User: The target is the plasmid stabilization protein from unclassified Devosia, and the binder is a nanobody.
Target sequence: MTKRAVLLAPRAEADLDRIALWIAEQGAPMTALEYVGRIRRFLASLDEFPERGRDYGAFRTGLRIVSFERRVVIAIVVRASRVEVQRVFSGGQDWRRAMRLHEDD
Starting nanobody, numbered sequentially along the chain: QVQLQESGGGLVQAGGSLRLSCAASGSIISIYDMGWYRQAPGKLRELVAAILSSGSINYADSVKGRFTISRDNAKNTVYLQMNSLKAEDTAVYYCNADNPAKFNGPQYWGQGTQVTVSS

Predicted starting complex, target first:
């Protein structure tokens, strides 16, 4: 079992901000902070269990797609020393297209 | 920009040993996390062993106690000593270099060397 540092891309940080903003705009700003906090704690847990989720290594070595509470899709790349969080997508987003995980080049 | 060349693969009987080498050029390996990955037919590539730039070493559970990774900085080469080989170790073995200082940076791979363990 290899423990790894968990790092967030600037784009993944922006994704989290956008989720928080969307929830706050629905009239629940305290809920937004609490939910993003739960997402961040989940991301931190990937240091021990990076093998969660679906393996998309055929498209990019180490790429995995992980779901959080069936509502948030997280794209990570697992490396020998670290887990790199690429994106955090909310429900309804076409994450396959955004990650270019379609069959044509 | 590092170029990696694996060698040492081949056919060996179960219980036997092989030593893989990964010679690097174009950059010094001490700044990289160096690793051996393997891919068996119909399976995804998996990490086997890594020697990090920090000096830390990690092994997959399936190879602990049988495989040893090491690094010779003077020769710019990484080794994988594989003992007590099993049929399940049959795969193409790839050397990998990854700069841990760069988020989303490129990884460098060798061409692979075939290891076949007969029972």
């Amino acid at each position: 079992m290899t423990k790894r540092a968990v790092l967030l891309a600037p784009r993944a940080e922006a994704d989290l901000d956008r989720i928080a903003l969307w929830i706050a705009e629905q009239g629940a700003p305290m809920t937004a902070l609490e939910y993003v906090g739960r997402i961040r704690r989940f991301l931190a847990s990937l240091d021990e269990f990076p093998e969660r989720g679906r393996d998309y290594g055929a498209f990019r070595t180490g790429l995995r797609i992980v779901s959080f509470e069936r509502r948030v899709v997280i794209a990570i790349v697992v490396r020998a020393s670290r887990v790199e969080v690429q994106r955090v997508f909310s429900g309804g987003q076409d994450w396959r297209r955004a990650m270019r995980l379609h069959e044509d080049d | 920009q590092v170029q990696l060349q694996e060698s040492g693969g081949g056919l060996v009987q179960a219980g036997g040993s092989l030593r893989l080498s990964c010679a690097a050029s174009g950059s010094i390996i001490s700044i990289y996390d160096m690793g051996w990955y393997r891919q068996a037919p119909g399976k995804l590539r998996e990490l086997v062993a890594a020697i990090l730039s920090s000096g830390s070493i990690n092994y997959a559970d399936s190879v602990k106690g049988r495989f040893t990774i090491s690094r010779d900085n003077a020769k710019n080469t990484v080794y994988l000593q594989m003992n007590s080989l099993k049929a399940e170790d049959t795969a193409v073995y790839y050397c990998n270099a990854d700069n841990p200082a760069k988020f989303n940076g490129p990884q460098y791979w060798g061409q692979g060397t075939q290891v076949t363990v007969s029972s």
Everything discussed here, structures and outcomes alike, is computed by a model; none of it has been measured in a laboratory. The first mutant puts leucine in place of Asp33 and arginine in place of Gly105. What do those two residues do beforehand, and what happens?

Model: Asp33 sits in CDR1, where its side chain hydrogen-bonds to the target's Ser81 and forms a salt bridge with the target's Arg82. Gly105, in CDR3, uses its own backbone to hydrogen-bond to the target's Arg79.

The double mutant is predicted to bind much more weakly, so the starting design remains the baseline. The model finds no placement it trusts for the mutant, which leaves no new contacts to read. A likely contributor is the loss of charge at position 33, since leucine cannot pair with Arg82. The two mutations come together, though, so their shares can't be separated.

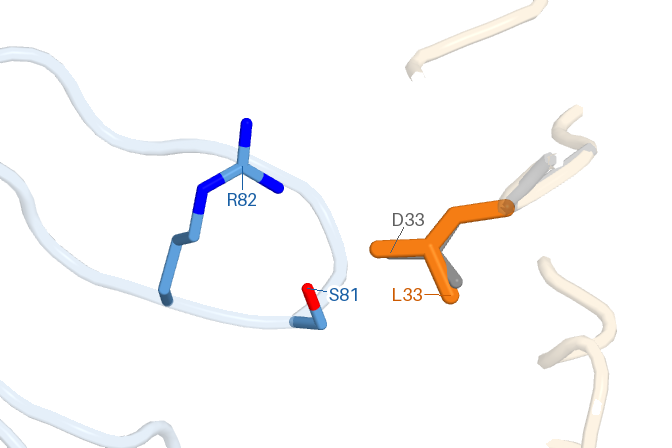
Leucine in place of Asp33 (orange) over the original aspartate (gray), laid onto the earlier design's pose, with the target's Ser81 and Arg82 in blue. Only one of the repeated predictions is pictured each time, with dashes for its possible hydrogen bonds; the discussion ignores those that don't recur across predictions.

User: Next, aspartate in place of Ser56 and isoleucine in place of Lys102. Are those residues at the interface?

Model: Only marginally. Ser56, in CDR2, has no steady contact with the target. Lys102, in CDR3, just grazes the target's Arg82 and Glu84.

This mutant is predicted to bind more tightly than the baseline, and it becomes the new baseline. Yet the mutated positions look much as before: Asp56 still has no steady contact, and Ile102 only skims the same two residues. The visible gains are elsewhere in CDR3, where the binder's Asp98 now also packs against Arg79 and Asn104 adds a hydrogen bond to the target's Gln86. How the mutations would bring that about, the contacts don't show.

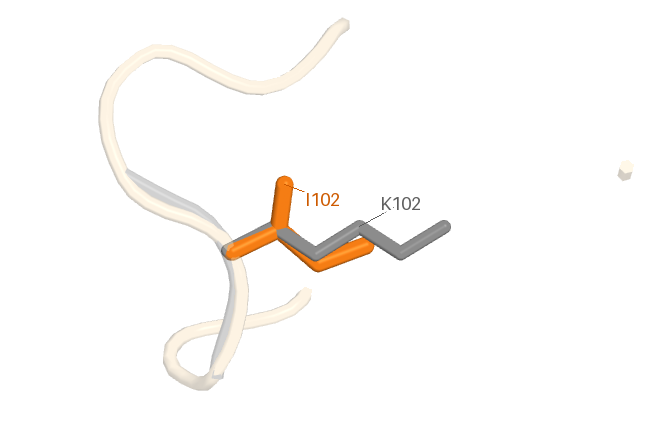
Isoleucine in place of Lys102, with no target residue close enough to be drawn.

User: From that new baseline, glycine replaces Asp98 and tyrosine replaces Phe103. What is at stake?

Model: Two busy CDR3 side chains. Asp98 forms salt bridges with the target's Arg79 and Arg82 and packs against Arg79. Phe103 rests on a largely greasy patch made of the target's Leu7, Leu8 and Ala9, with Glu84 beside it.

The pair is predicted to destabilize the complex severely, and the baseline stays put. No reliable pose emerges. Glycine has no side chain to carry a charge, so losing the partner of two arginines probably hurts. Whether tyrosine's added hydroxyl also does harm can't be told from this mutant.

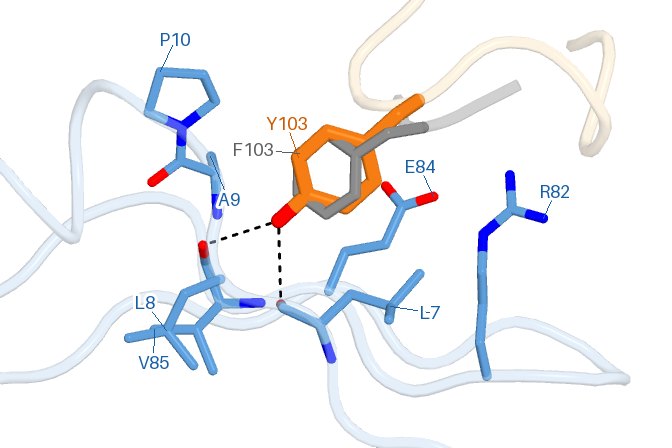
Tyrosine in place of Phe103, beside the target's Leu7, Leu8, Ala9, Pro10, Arg82, Glu84 and Val85.

User: What about isoleucine in place of Leu52, a swap of equal size, together with proline in place of Asn99?

Model: Leu52, in CDR2, packs against the target's Ala80 and Ser81. Asn99, in CDR3, makes only slight contact with Arg82.

Predicted affinity is far lower, and the mutant is dropped. Again the model can't settle on a binding pose, so neither new side chain can be judged by its contacts. Proline is the more drastic change, because its ring stiffens the backbone, and that may disturb CDR3. This remains an inference, as isoleucine arrives in the same mutant.

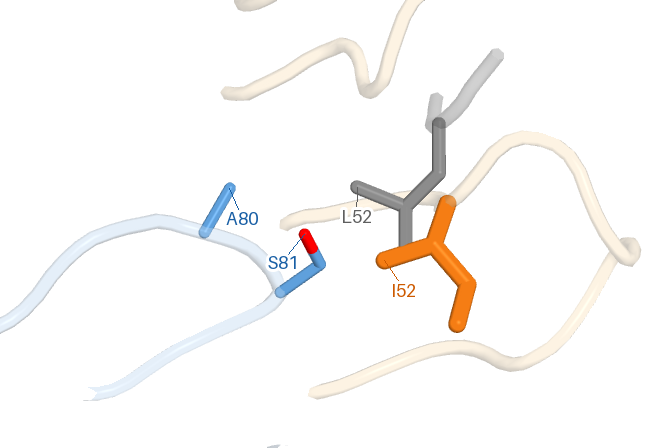
Isoleucine in place of Leu52, near the target's Ala80 and Ser81.

User: Now alanine in place of Ser53 and histidine in place of Gln107. Where do these sit?

Model: Ser53 is in CDR2 and has no steady contact with the target. Gln107 is near the end of CDR3, lightly touching the target's Thr61 and Arg79.

The mutant is predicted to stabilize the complex, and both mutations carry forward into a new baseline. Ala53 still has no steady contact, while His107 now packs against Thr61. Histidine's aromatic ring may offer a better packing surface there than glutamine's flexible chain. The contacts point to position 107, but they don't prove that alanine contributes nothing.

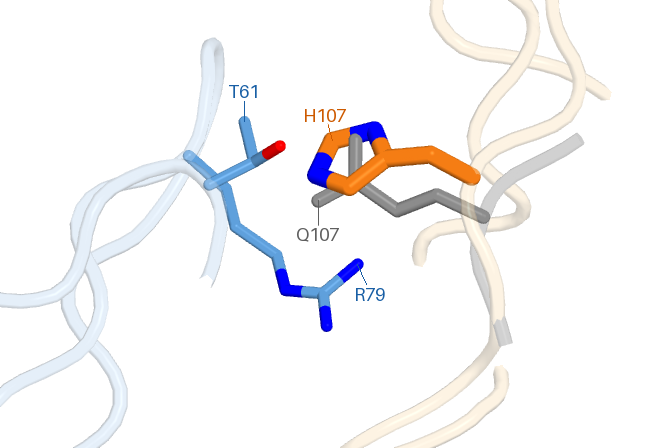
Histidine in place of Gln107, with the target's Thr61 and Arg79.

User: Asp98 comes up again, this time replaced by glutamate, with threonine in place of Ile57. The charge is kept, so does the binding hold?

Model: Before the change, Asp98 bridges both Arg79 and Arg82, while Ile57, in CDR2, has no steady contact.

The mutant is predicted to bind more weakly, though it doesn't collapse, and the baseline is unchanged. Glu98 keeps its salt bridge with Arg79, packs against it and hydrogen-bonds to the backbone of the target's Ala80, but its link to Arg82 is gone. Asp33 loses its own salt bridge with Arg82 too. New backbone hydrogen bonds from the binder's Pro100 and Ile102 to Arg82 don't make up for this in the prediction. Thr57 merely brushes the target's Thr2. Glutamate's longer side chain probably suits this spot less well than aspartate's.

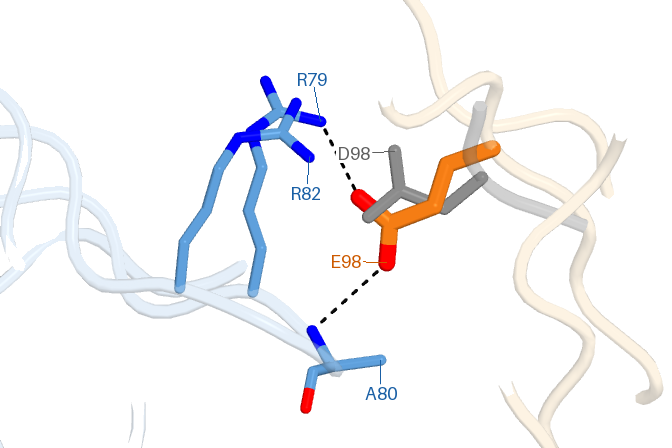
Glutamate in place of Asp98, with the target's Arg79, Ala80 and Arg82.

User: Next, tyrosine in place of Asp33 and leucine in place of Ile57.

Model: Asp33 still holds Ser81 by a hydrogen bond and Arg82 by a salt bridge. Ile57 still lacks a steady contact.

Predicted affinity drops sharply, and this mutant goes no further. The model offers no dependable pose. Tyrosine is large and carries no negative charge, so it can't replace the salt bridge with Arg82, which is the likeliest problem. Leucine's part is hidden by the company it keeps.

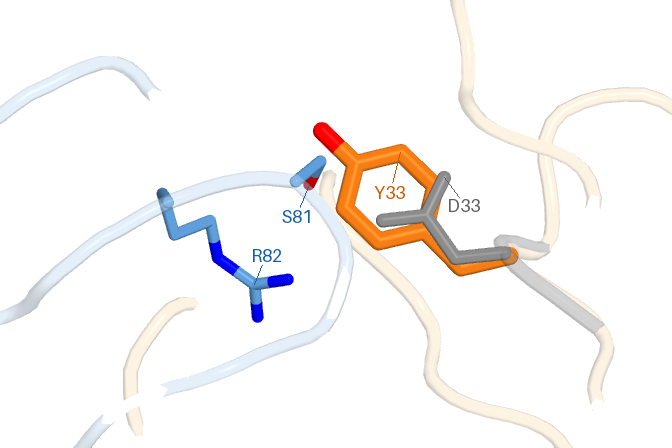
Tyrosine in place of Asp33, laid onto the earlier design's pose, with the target's Ser81 and Arg82.

User: Then lysine replaces Ile102 and glutamine replaces His107. Both restore the starting residues, don't they?

Model: They do. In the baseline, Ile102 only grazes Arg82 and Glu84, whereas His107 packs against Thr61.

Going back is predicted to weaken binding, so isoleucine and histidine stay in the baseline. Lys102 grazes the same two target residues, and Gln107 returns to light touches on Thr61 and Arg79. Asn104 also loses its hydrogen bond to Gln86. The lost packing on Thr61 is a plausible part of the cost, but the mutant doesn't divide the blame.

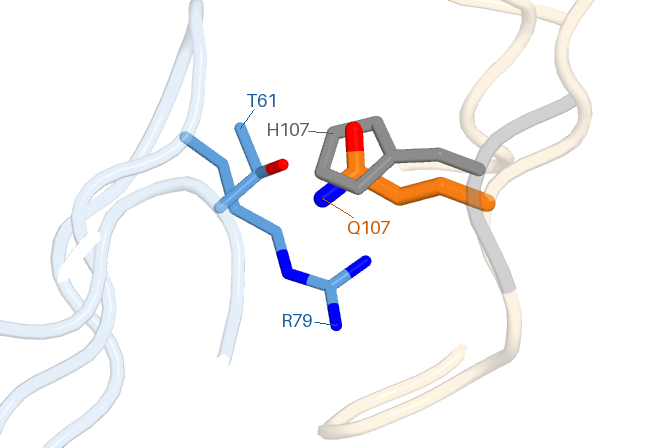
Glutamine in place of His107, with the target's Thr61 and Arg79.

User: What if glycine takes the place of Ala50, and serine the place of Asn104?

Model: Ala50, in CDR2, lightly touches the target's Ala80. Asn104 does much more: its side chain hydrogen-bonds to Arg60 and Gln86, and its backbone hydrogen-bonds to Glu84.

The mutant is predicted to bind much more weakly, and the baseline holds. Gly50 has no steady contact. Ser104 keeps the backbone bond to Glu84 and hydrogen-bonds to Glu84 and Gln86, but loses Arg60. Leu44, in the framework, gains packing on the target's Gly57, without rescuing the result. Serine's shorter side chain probably can't span the same partners, though the glycine may matter as well.

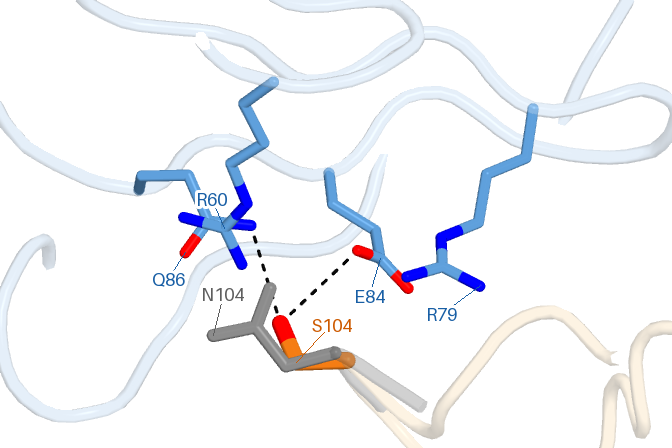
Serine in place of Asn104, with the target's Arg60, Arg79, Glu84 and Gln86.

User: Try aspartate in place of Asn99, beside Arg82, again with glutamine in place of His107.

Model: Asn99 makes slight contact with Arg82, and His107 packs against Thr61.

This one is predicted to bind more weakly and is set aside. Asp99 touches Arg82 no more than asparagine does, so the added negative charge brings no visible salt bridge. Gln107 has only light contact with Thr61 and Arg79, and the bond from Asn104 to Gln86 disappears. Weaker packing at position 107 is a reasonable suspect, but aspartate can't be cleared.

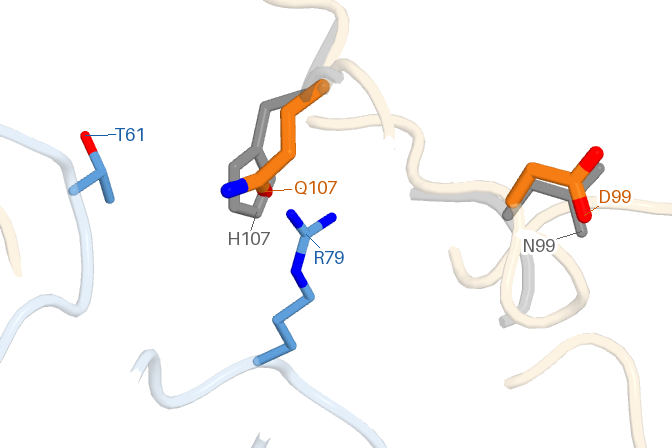
Aspartate in place of Asn99 and glutamine in place of His107, with the target's Thr61 and Arg79.

User: Threonine in place of Asn99 and glutamate in place of Asn104?

Model: Asn99 is the light neighbour of Arg82. Asn104 is the residue that ties together Arg60, Gln86 and Glu84.

The complex is predicted to be strongly destabilized, and the baseline doesn't move. No trustworthy pose comes out. Glutamate at position 104 would bring a negative charge close to the target's own Glu84, and repulsion there is a likely reason. Threonine's effect can't be separated from it.

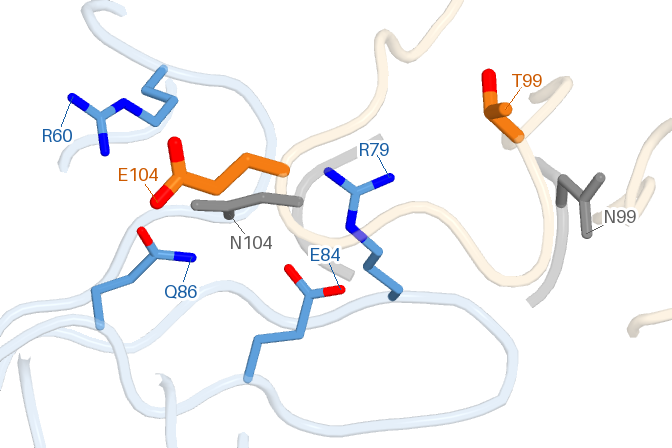
Glutamate in place of Asn104 and threonine in place of Asn99, with the target's Arg60, Arg79, Glu84 and Gln86.

User: Isoleucine returns in place of Leu52, now with glutamine in place of His107. Does it fare differently without proline?

Model: The old residues are both packers: Leu52 on Ala80 and Ser81, His107 on Thr61.

Predicted affinity is lower, but this time the pose survives. The baseline is kept. Ile52 still packs against Ala80 and Ser81, while Gln107 slips back to light contact with Thr61 and Arg79. The visible loss is therefore at position 107, where glutamine lacks histidine's aromatic ring. A subtler cost from isoleucine remains possible.

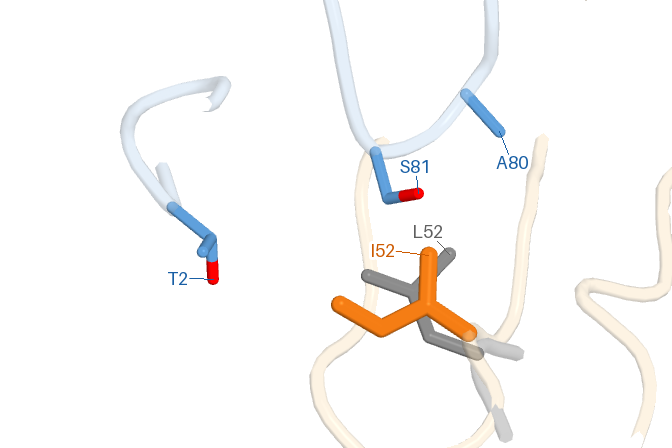
Isoleucine in place of Leu52, with the target's Thr2, Ala80 and Ser81.

User: And tyrosine in place of Asp33 combined with serine in place of Asn104?

Model: That touches two anchors at once: Asp33, with its contacts to Ser81 and Arg82, and Asn104, with its bonds to Arg60, Gln86 and Glu84.

The mutant is predicted to bind far more weakly, leaving the baseline as it was. The model has no confident view of how it would sit. The missing negative charge opposite Arg82 is again a probable cause, but serine could be adding to the damage.

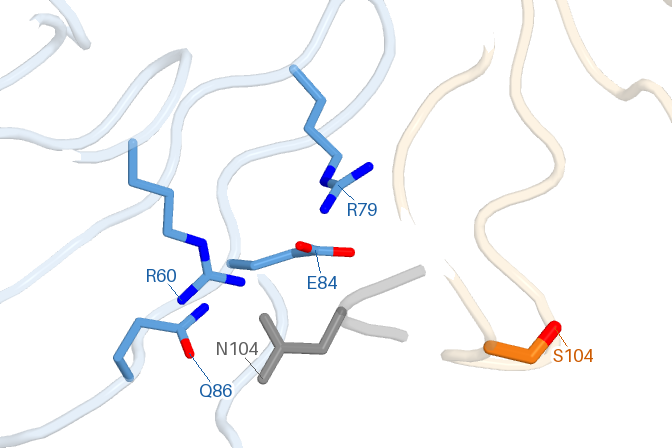
Serine in place of Asn104, laid onto the earlier design's pose, with the target's Arg60, Arg79, Glu84 and Gln86.

User: Next, asparagine in place of Ile57 and serine in place of Asp98.

Model: Ile57 has no steady contact, while Asp98 pairs with both Arg79 and Arg82.

A large loss of affinity is predicted, and neither mutation is adopted. The pose is too uncertain to yield contacts. Serine is polar but uncharged, so it probably can't stand in for aspartate between two arginines. Asparagine's role stays open.

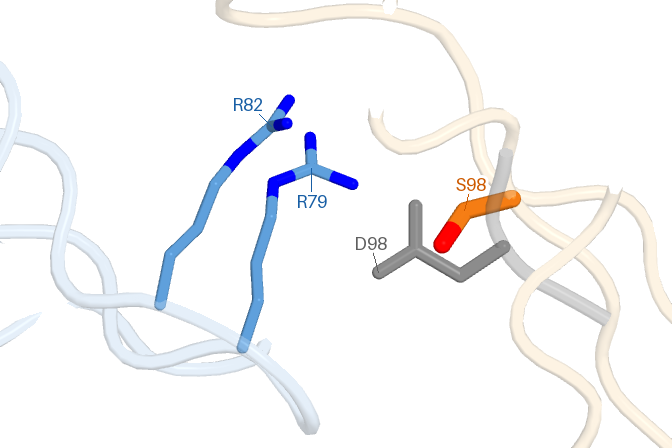
Serine in place of Asp98, with the target's Arg79 and Arg82.

User: Now leucine in place of Ile57 once more, with phenylalanine in place of Tyr59.

Model: Both positions are in CDR2, and neither old residue has a steady contact with the target.

The mutant is predicted to bind more tightly, and it becomes the new baseline. Leu57 makes faint contact with Thr2, and Phe59 has no steady contact at all. That is too little to explain the gain, and the two mutations can't be ranked against each other.

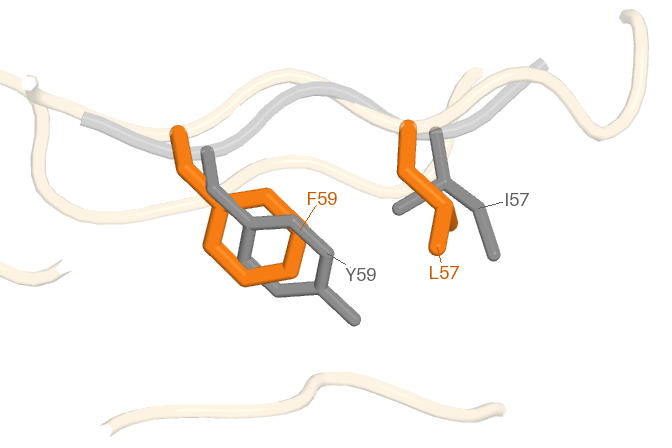
Leucine in place of Ile57 and phenylalanine in place of Tyr59, with no target residue close enough to be drawn.

User: From there, glutamate replaces Asp33 and leucine replaces Asn58.

Model: Asp33 has its familiar bonds to Ser81 and Arg82. Asn58, in CDR2, uses its side chain to hydrogen-bond to the backbone of Ala80.

Predicted affinity is much lower, and the baseline stands. Glu33 reproduces both of aspartate's contacts. Leu58 packs against Ala80 but, being nonpolar, can't replace the hydrogen bond, which may be part of the loss. Asn99 also loses its backbone hydrogen bond to Arg82. Glutamate isn't exonerated by keeping its contacts.

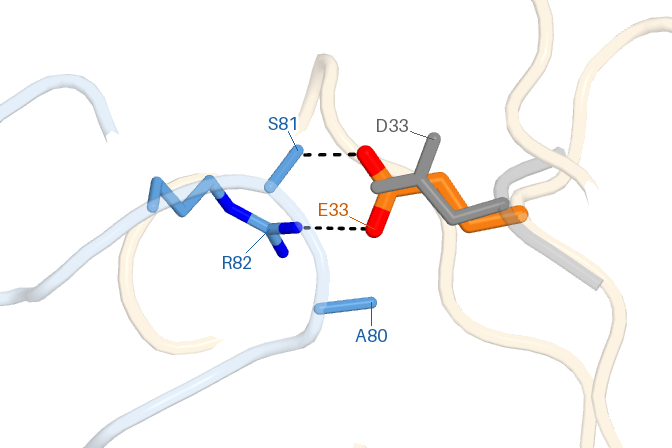
Glutamate in place of Asp33, with the target's Ala80, Ser81 and Arg82.

User: So which design finishes as the best?

Model: The one with Leu57 and Phe59, which also carries Asp56, Ile102, Ala53 and His107. Its predicted affinity is much higher than the starting design's, although the modelled interface earns only moderate confidence.
Final nanobody: QVQLQESGGGLVQAGGSLRLSCAASGSIISIYDMGWYRQAPGKLRELVAAILASGDLNFADSVKGRFTISRDNAKNTVYLQMNSLKAEDTAVYYCNADNPAIFNGPHYWGQGTQVTVSS

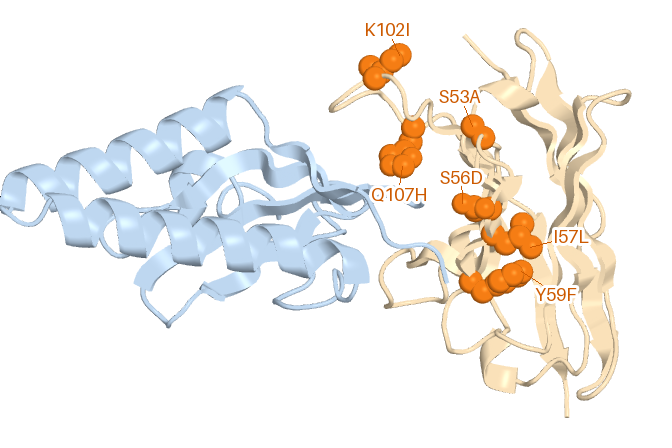
The whole final complex, target in pale blue and binder in pale orange, with the side chains that differ from the start as orange spheres.

User: What does this target want from a binder?

Model: The predictions favor negative charge facing Arg79 and Arg82. Aspartate is preferred at positions 33 and 98: every mutant that changes either one scores worse, including those with glutamate, though each carries a second mutation.

They also favor a greasy, aromatic side chain at position 103, against Leu7, Leu8 and Ala9. Phenylalanine fills that role, and tyrosine is tested only alongside the loss of Asp98. At position 52, leucine packs on Ala80 and Ser81. Isoleucine can do the same, but appears only in weaker mutants.

Position 104 calls for a side chain that can hydrogen-bond to both Arg60 and Gln86. Asparagine does so, while mutants with serine or glutamate there fare much worse. Asn58 offers a polar link to Ala80, and Gly105 a backbone link to Arg79. Each is challenged just once, in company. Asn99 also bonds through its backbone, and no mutant with proline, aspartate or threonine there improves.

At position 107, histidine packs on Thr61 and is favored over glutamine in every comparison, though never in isolation. Around the edge, Ile102, Leu57 and Phe59 belong to improved mutants for reasons the contacts don't reveal.

What to avoid, then, is removing the aspartates, placing a negative charge beside Glu84, or trading Asn104 for a shorter side chain. Leu44, Leu47 and Trp109 also pack on the target in the model, but they are never mutated, so their importance remains untested.